Substitutions in a minibinder against Arachnia AraC

The target is the DNA-binding transcriptional regulator AraC from Arachnia, or possibly one domain of it.

Target sequence: MSLSAAQQAARLLAERPEHDWRLDELAALVHLSVSQLGRMFSRRFGRTPMRFLMYLRARLLATLLRETDLPIAEAMNKVGWRSRGHAARYFKAVFGVSPSNYRGSGYVTNDSVPSE

Starting binder sequence: DHDTAPGETPEEKRERRAERERAMPAYERAQLRLNRLRAAAPGMGPEEFERRAAEIKAERARPVDRYLSLLPD

This is the structural model for those sequences.
């Protein structure tokens, strides 16, 4: 069963979340215009391609913050964010706290402490 | 709103969203492993790198497909 163009676009974003995606590049890869991609993706998934990408980046950033000691700005760059302000706002929208507070406050998911 | 499937009850929506969120840790682990592999690439042969990368990419594909299948129409 082949994927729809919207599903193919979403999969491309998930495979390379750190890539500096432009909408025209993504649309070309799935053989659509930018406006067609936007309409089909939003109709199929209830969100824009770029909002989906930002969600993926937020999840990956949270994992990097827990699993590494990378400076926050460096971790943001590794997941593909170029603007610290946009990254912090989106991360807070997803996790309820800033990246700094997520790492420094012990705002942990239940996997931060190895159990006996 | 945009995250409600046609005819879905509030309980069904909660379960679909919870299941969707449960798919994400596997995706995140696979991406982290791939990043680590890429950082180690200078010290391994290209055939070994591609073999291990292919394994991780296959591991990544299932949670991505699961997540996307649990978004609303």
């Amino acid at each position: 069963m082949s994927l729809s163009a919207a599903q193919q676009a979403a999969r491309l974003l998930a495979e390379r979340p750190e890539h500096d995606w432009r909408l025209d590049e993504l649309a070309a890869l799935v053989h659509l215009s930018v406006s067609q991609l936007g309409r089909m993706f939003s109709r199929r998934f209830g969100r824009t391609p770029m909002r989906f990408l930002m969600y993926l980046r937020a999840r990956l950033l949270a994992t990097l913050l827990r699993e590494t000691d990378l400076p926050i700005a460096e971790a943001m760059n590794k997941v593909g964010w170029r603007s610290r302000g946009h990254a912090a706002r989106y991360f807070k929208a997803v996790f309820g706290v800033s990246p700094s507070n997520y790492r420094g406050s012990g705002y942990v998911t239940n996997d931060s402490v190895p159990s006996e | 709103d945009h995250d409600t499937a046609p005819g879905e009850t509030p309980e069904e929506k909660r379960e679909r969203r919870a299941e969707r969120e449960r798919a994400m840790p596997a995706y995140e682990r696979a991406q982290l492993r791939l990043n680590r592999l890429r950082a180690a690439a200078p010290g391994m042969g290209p055939e070994e790198f591609e073999r291990r990368a292919a394994e991780i990419k296959a591991e990544r594909a299932r949670p991505v497909d699961r997540y996307l299948s649990l978004l609303p129409d």

All structures and binding outcomes described here are computed, not measured.

Round 1. P72L replaces a proline in the binder's C-terminal loop that only grazes target R44. Predicted binding is far lower than for the starting design, which remains the running best. The variant cannot be placed reliably on the target. So marginal a contact does not explain the loss, although proline may help by restraining the loop.

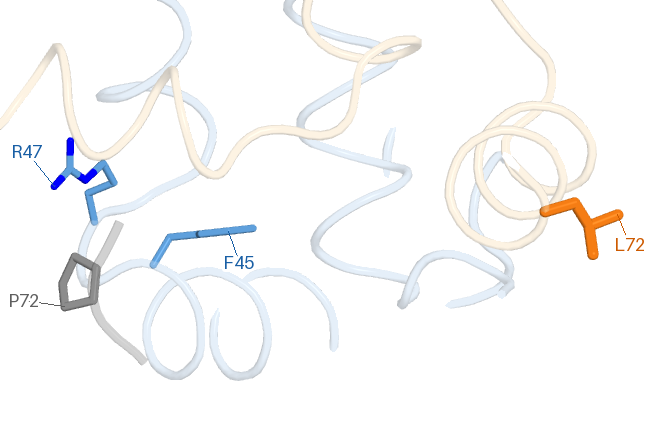
P72L near target F45 and R47, with the old side chain in gray, the new one in orange and target residues in blue. In every panel, a dashed line is a polar contact in that particular model; a bond that most other predictions lack is treated as absent in the text.

Round 2. L68V shortens a leucine in binder helix 2 that rests against target A10 and F45. The binder bearing it is predicted to hold the target far less well than the running best. No dependable pose emerges. Valine may be too short to fill this hydrophobic site, and its branched β-carbon is less suited to a helix.

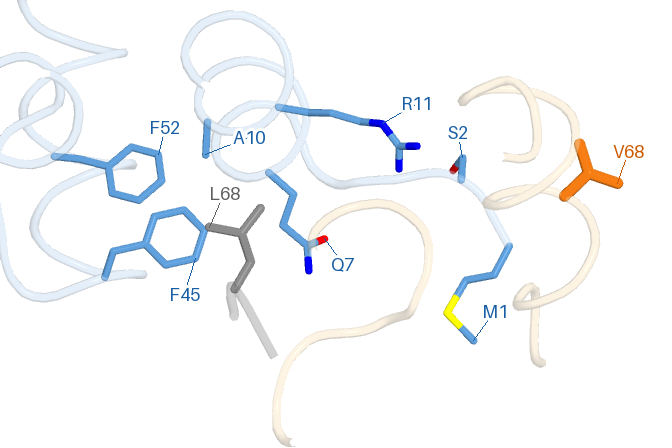
L68V with target Q7, A10, R11, F45 and F52.

Round 3. Q31V alters a glutamine in binder helix 1 that lies against target P17 and L60. With this substitution, the binder is predicted to bind more tightly, and it becomes the running best. V31 keeps the contact with target L60, while binder L71 gains one with target R47. A small nonpolar side chain plausibly suits the neighboring leucine, but the gain could also arise elsewhere.

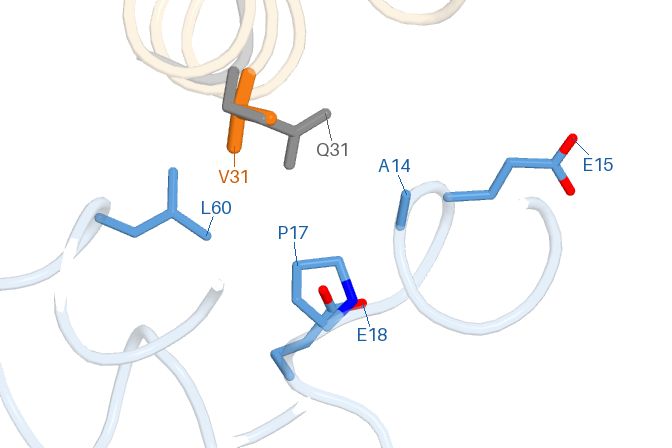
Q31V with target A14, P17 and L60.

Round 4. E28T replaces a helix 1 glutamate that touches target R59, L60 and T63, forming a salt bridge with R59 and a hydrogen bond to T63. The prediction points to a loss in affinity, and E28 is retained. In a shifted pose, threonine preserves all of these contacts except the salt bridge, which suggests that the negative charge matters.

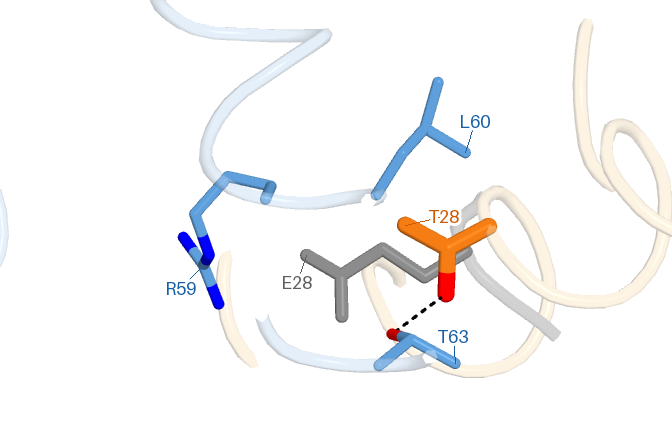
E28T with target R59, L60 and T63.

Round 5. M24Y puts an aromatic ring in place of a helix 1 methionine lying against target Y55 and R59. Of the two designs, the running best is by far the better predicted binder. The variant has no reliable placement, perhaps because a rigid ring cannot fit where flexible methionine does.

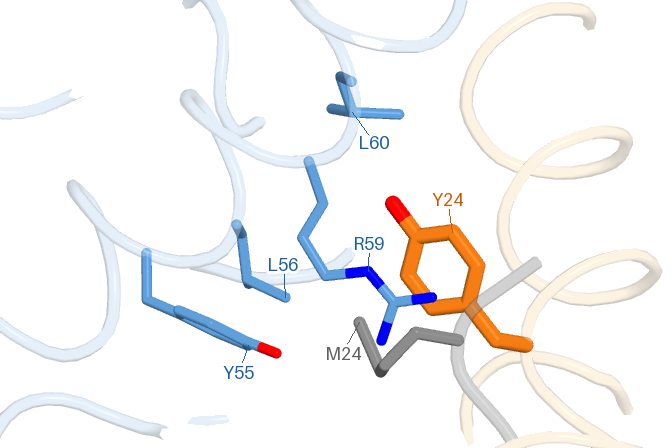
M24Y with target Y55, L56, R59 and L60.

Round 6. R17V+M24F changes two helix 1 residues: R17, which has no lasting target contact, and the methionine beside target Y55 and R59. For this pair, computed binding is far lower, and neither substitution is kept. V17 also makes no lasting contact, and F24 touches only R59. The pose moves, and binder E21 loses its hydrogen bond to target Y55. A poorly tolerated ring would agree with round 5, though R17V may contribute.

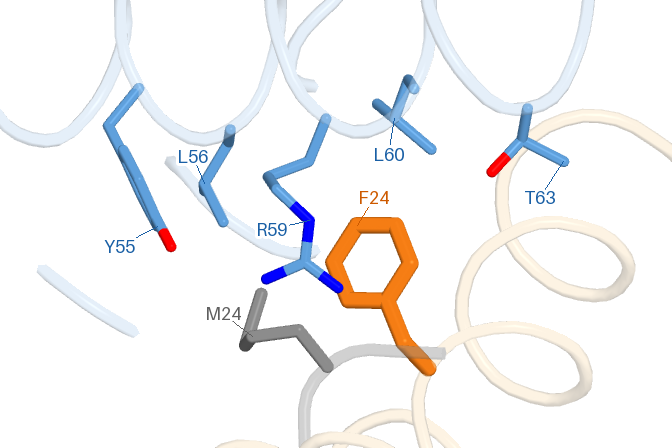
M24F with target Y55, L56, R59 and L60.

Round 7. Y67M replaces a helix 2 tyrosine that hydrogen-bonds to target R47 and sits against target F52 and Y55. The binder bearing it is expected to bind far more weakly than the running best. M67 meets target L56 instead, in an altered pose where binder Y27 leaves target L56 and L60, and binder L68 leaves target F45. The tyrosine probably helps seat both helices through its aromatic contacts.

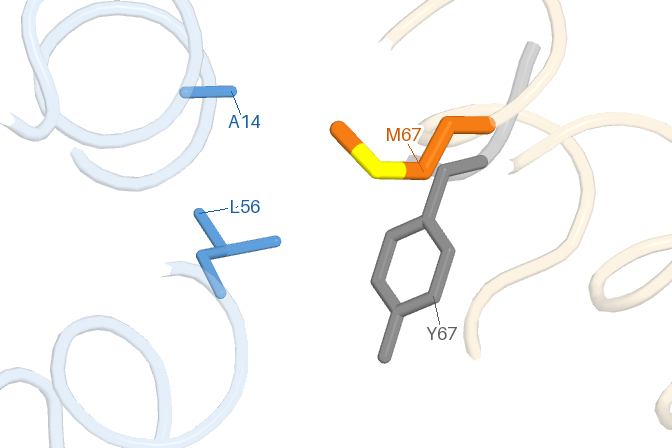
Y67M with target A14 and L56.

Round 8. L32Q+D65L changes a helix 1 leucine touching target T63 and L64, and a helix 2 aspartate that hydrogen-bonds to target Q7 and pairs with target R11. With both in place, modelled binding is much looser, so the running best stands. No trustworthy pose is obtained. Loss of either the nonpolar contact or the salt bridge could be responsible, and this round cannot separate them.

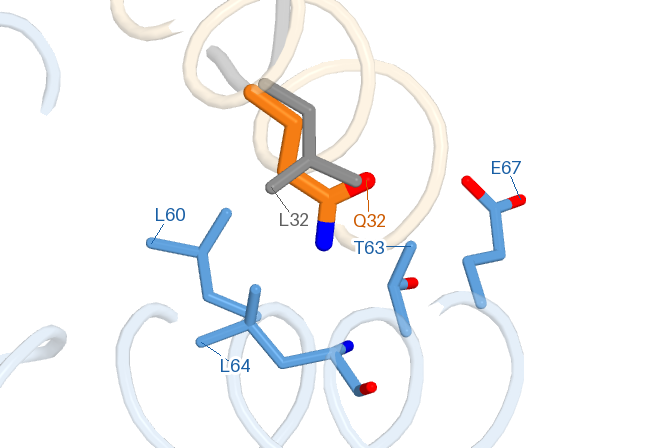
L32Q with target L60, T63, L64 and E67.

Round 9. E21H+E28K replaces the two helix 1 glutamates that form salt bridges with target R59. E21 also hydrogen-bonds to target Y55, and E28 to target T63. The likely result, as computed, is a large loss in affinity, and both glutamates stay. The variant finds no well-defined pose. Removing both acids and placing a lysine near R59 presumably turns attraction into repulsion, though each substitution's share is unknown.

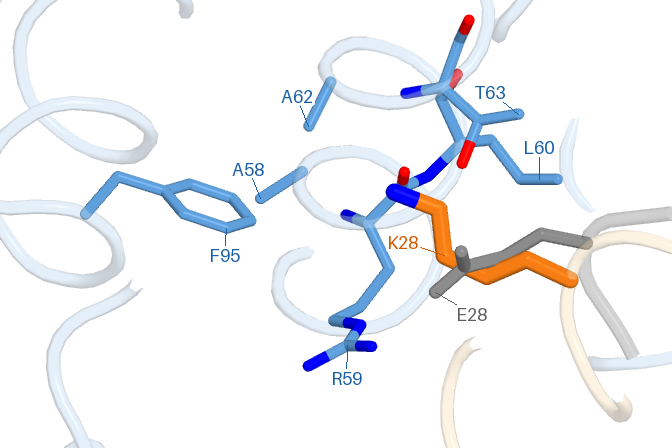
E28K with target R59, L60 and T63.

Round 10. D65N exchanges the aspartate that engages target Q7 and R11 for its neutral amide. Between this variant and the running best, the prediction strongly favors the running best. The variant's position on the target is unresolved. Because asparagine is similar in size and can still form hydrogen bonds, the missing charge opposite R11 is the likely cause, and it could also account for round 8.

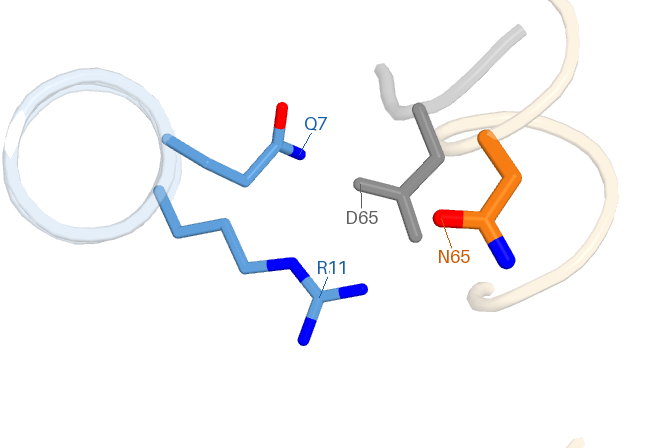
D65N with target Q7 and R11.

Round 11. L71Y replaces a leucine in the binder's C-terminal loop that contacts target F45 and R47. For L71Y, predicted binding is higher, and the running best now carries Q31V+L71Y. Y71 stays against F45 and hydrogen-bonds to R47, while the backbones of binder Y71 and P72 hydrogen-bond to target R44. Tyrosine seems to suit a site where an aromatic ring is flanked by arginines, offering both a flat surface and a polar group.

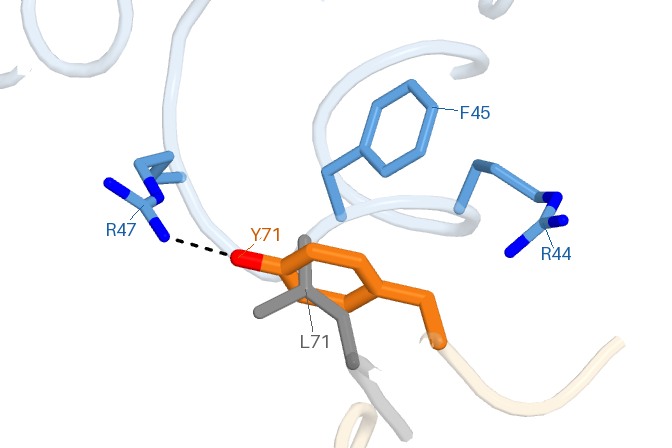
L71Y with target R44, F45 and R47.

Round 12. Y27F removes the hydroxyl from a helix 1 tyrosine that hydrogen-bonds to the backbone of target A14 and nestles among target A14, L56 and L60. The binder bearing it is predicted to hold on far less well than the running best. F27 still touches A14 and L56 but loses L60 and the hydrogen bond, and binder R60 loses its bond to the backbone of target E15. The hydroxyl probably fixes the ring in a position that supports other contacts.

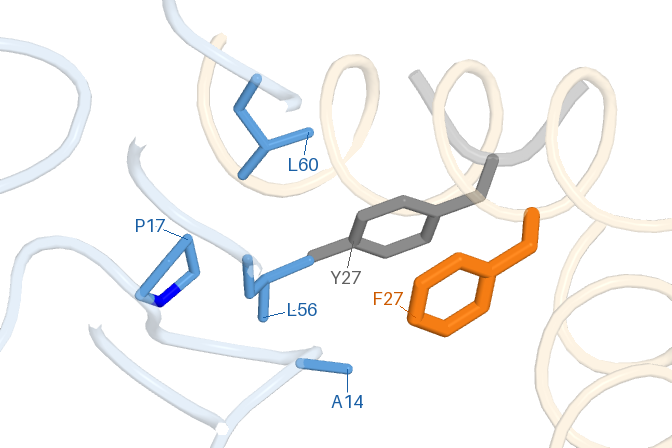
Y27F with target A14, P17, L56 and L60.

Round 13. R38K+R60E changes binder R38 in helix 1, which has no persistent target contact in the running best, and binder R60 in helix 2, which lies along target E15 and hydrogen-bonds to its backbone. With this pair, the binder is modelled as binding much more loosely, and neither change is carried forward. No credible pose results. Repulsion between the new glutamate and target E15 is plausible, but an effect of R38K cannot be excluded.

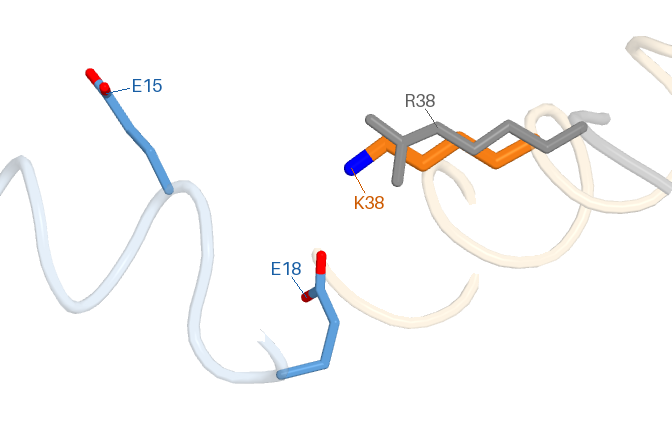
R38K with target E15 and E18.

Round 14. E28R reverses the charge of the glutamate that pairs with target R59 and touches target L60 and T63. The calculation indicates a large loss in affinity, leaving the running best unchanged. R28 still contacts R59 and L60 and hydrogen-bonds to T63, but the pose is displaced and two positive charges now sit close together. Their repulsion would explain why arginine fares worse than neutral threonine did in round 4.

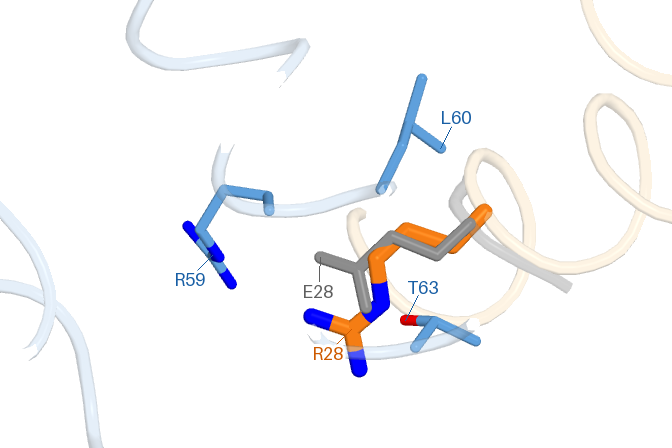
E28R with target R59, L60 and T63.

Round 15. P25Q+V31Q replaces a helix 1 proline that just brushes target R59 and restores glutamine at binder position 31, beside target L60. Of the two designs, the variant is the better predicted binder and becomes the running best. Q25 and Q31 make much the same contacts as their predecessors. Elsewhere, binder L32 and R36 engage target E67 and binder L68 reaches target R11, while hydrogen bonds to target Y55 and T63 are lost. Removing proline may let helix 1 settle differently, but neither substitution is tested alone in this background.

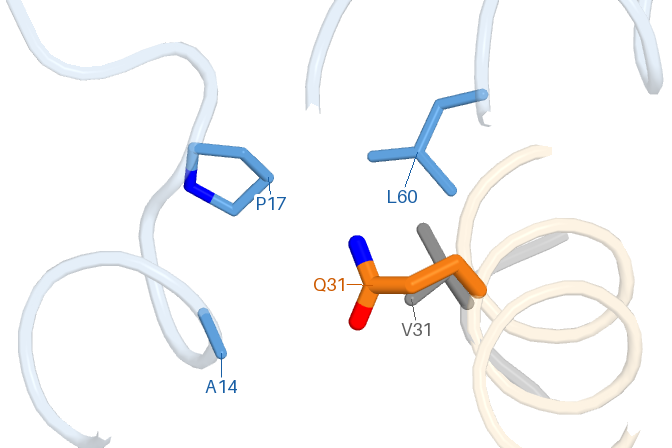
V31Q with target A14, P17 and L60.

Round 16. L32F enlarges the leucine that now rests on target T63 and E67. Predicted binding is about level, and the running best keeps L32. F32 adds contacts with target L64 and T68, while binder R36 loses its hydrogen bond to the backbone of target E67. The site appears to have room for a ring, with gains and losses perhaps cancelling.

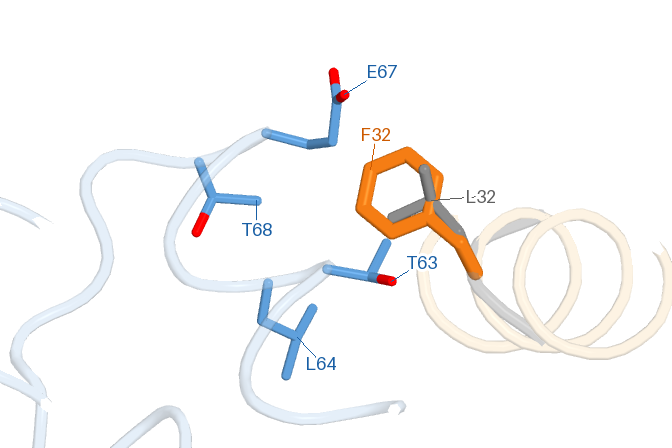
L32F with target T63, L64, E67 and T68.

Round 17. R36N replaces the helix 1 arginine that hydrogen-bonds to the backbone of target E67. The binder bearing it is expected to bind about as well as the running best, which is retained. N36 makes no sustained target contact, so that hydrogen bond probably contributes little.

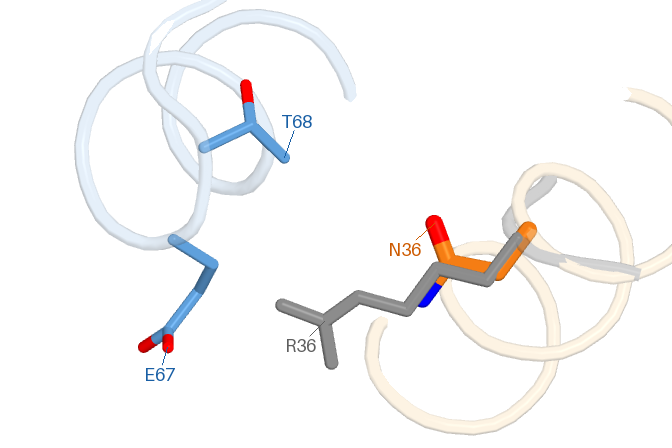
R36N with target E67 and T68.

The best design overall is that of round 15. It differs from the start by P25Q+L71Y, ranks far above it in predicted binding, and has a confidently modelled interface.

Final binder sequence: DHDTAPGETPEEKRERRAERERAMQAYERAQLRLNRLRAAAPGMGPEEFERRAAEIKAERARPVDRYLSLYPD

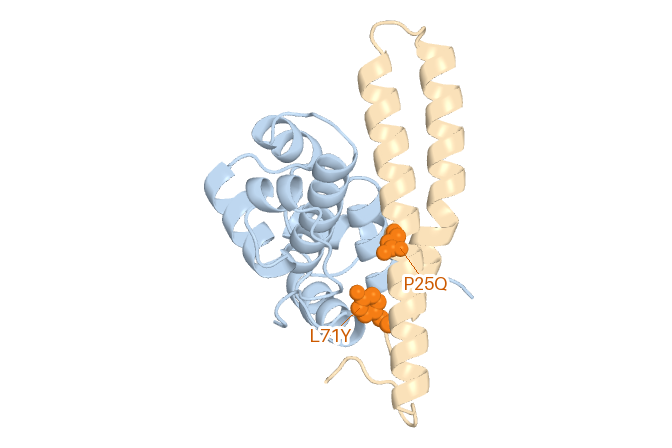
The final complex, with the target in pale blue, the binder in pale orange and the side chains that differ from the start as orange spheres.

Against this target, the predictions favor acidic side chains opposite two arginines: binder E21 and E28 at target R59, and binder D65 at target R11. The evidence is most direct for E28 and D65, each of which is tested alone. The predictions also favor a closely fitted hydrophobic core on the binder, with flexible methionine at 24, leucine at 68, tyrosine at 67 against target F52, and tyrosine at 27 bonding to the backbone of target A14. In the binder's C-terminal loop, they prefer tyrosine at 71, beside target R44 and F45, followed by proline. Binder R60 at target E15, and glutamine at binder position 25, are supported only by paired substitutions.

Other binder positions are more permissive: 31 appears as either valine or glutamine in improved designs, 32 accepts leucine or phenylalanine, and 36 accepts arginine or asparagine. The predictions argue against neutralizing E28 or D65, placing a positive charge opposite target R59, putting a ring at binder position 24, removing the Y27 hydroxyl or the Y67 ring, shortening L68, or exchanging P72 for leucine.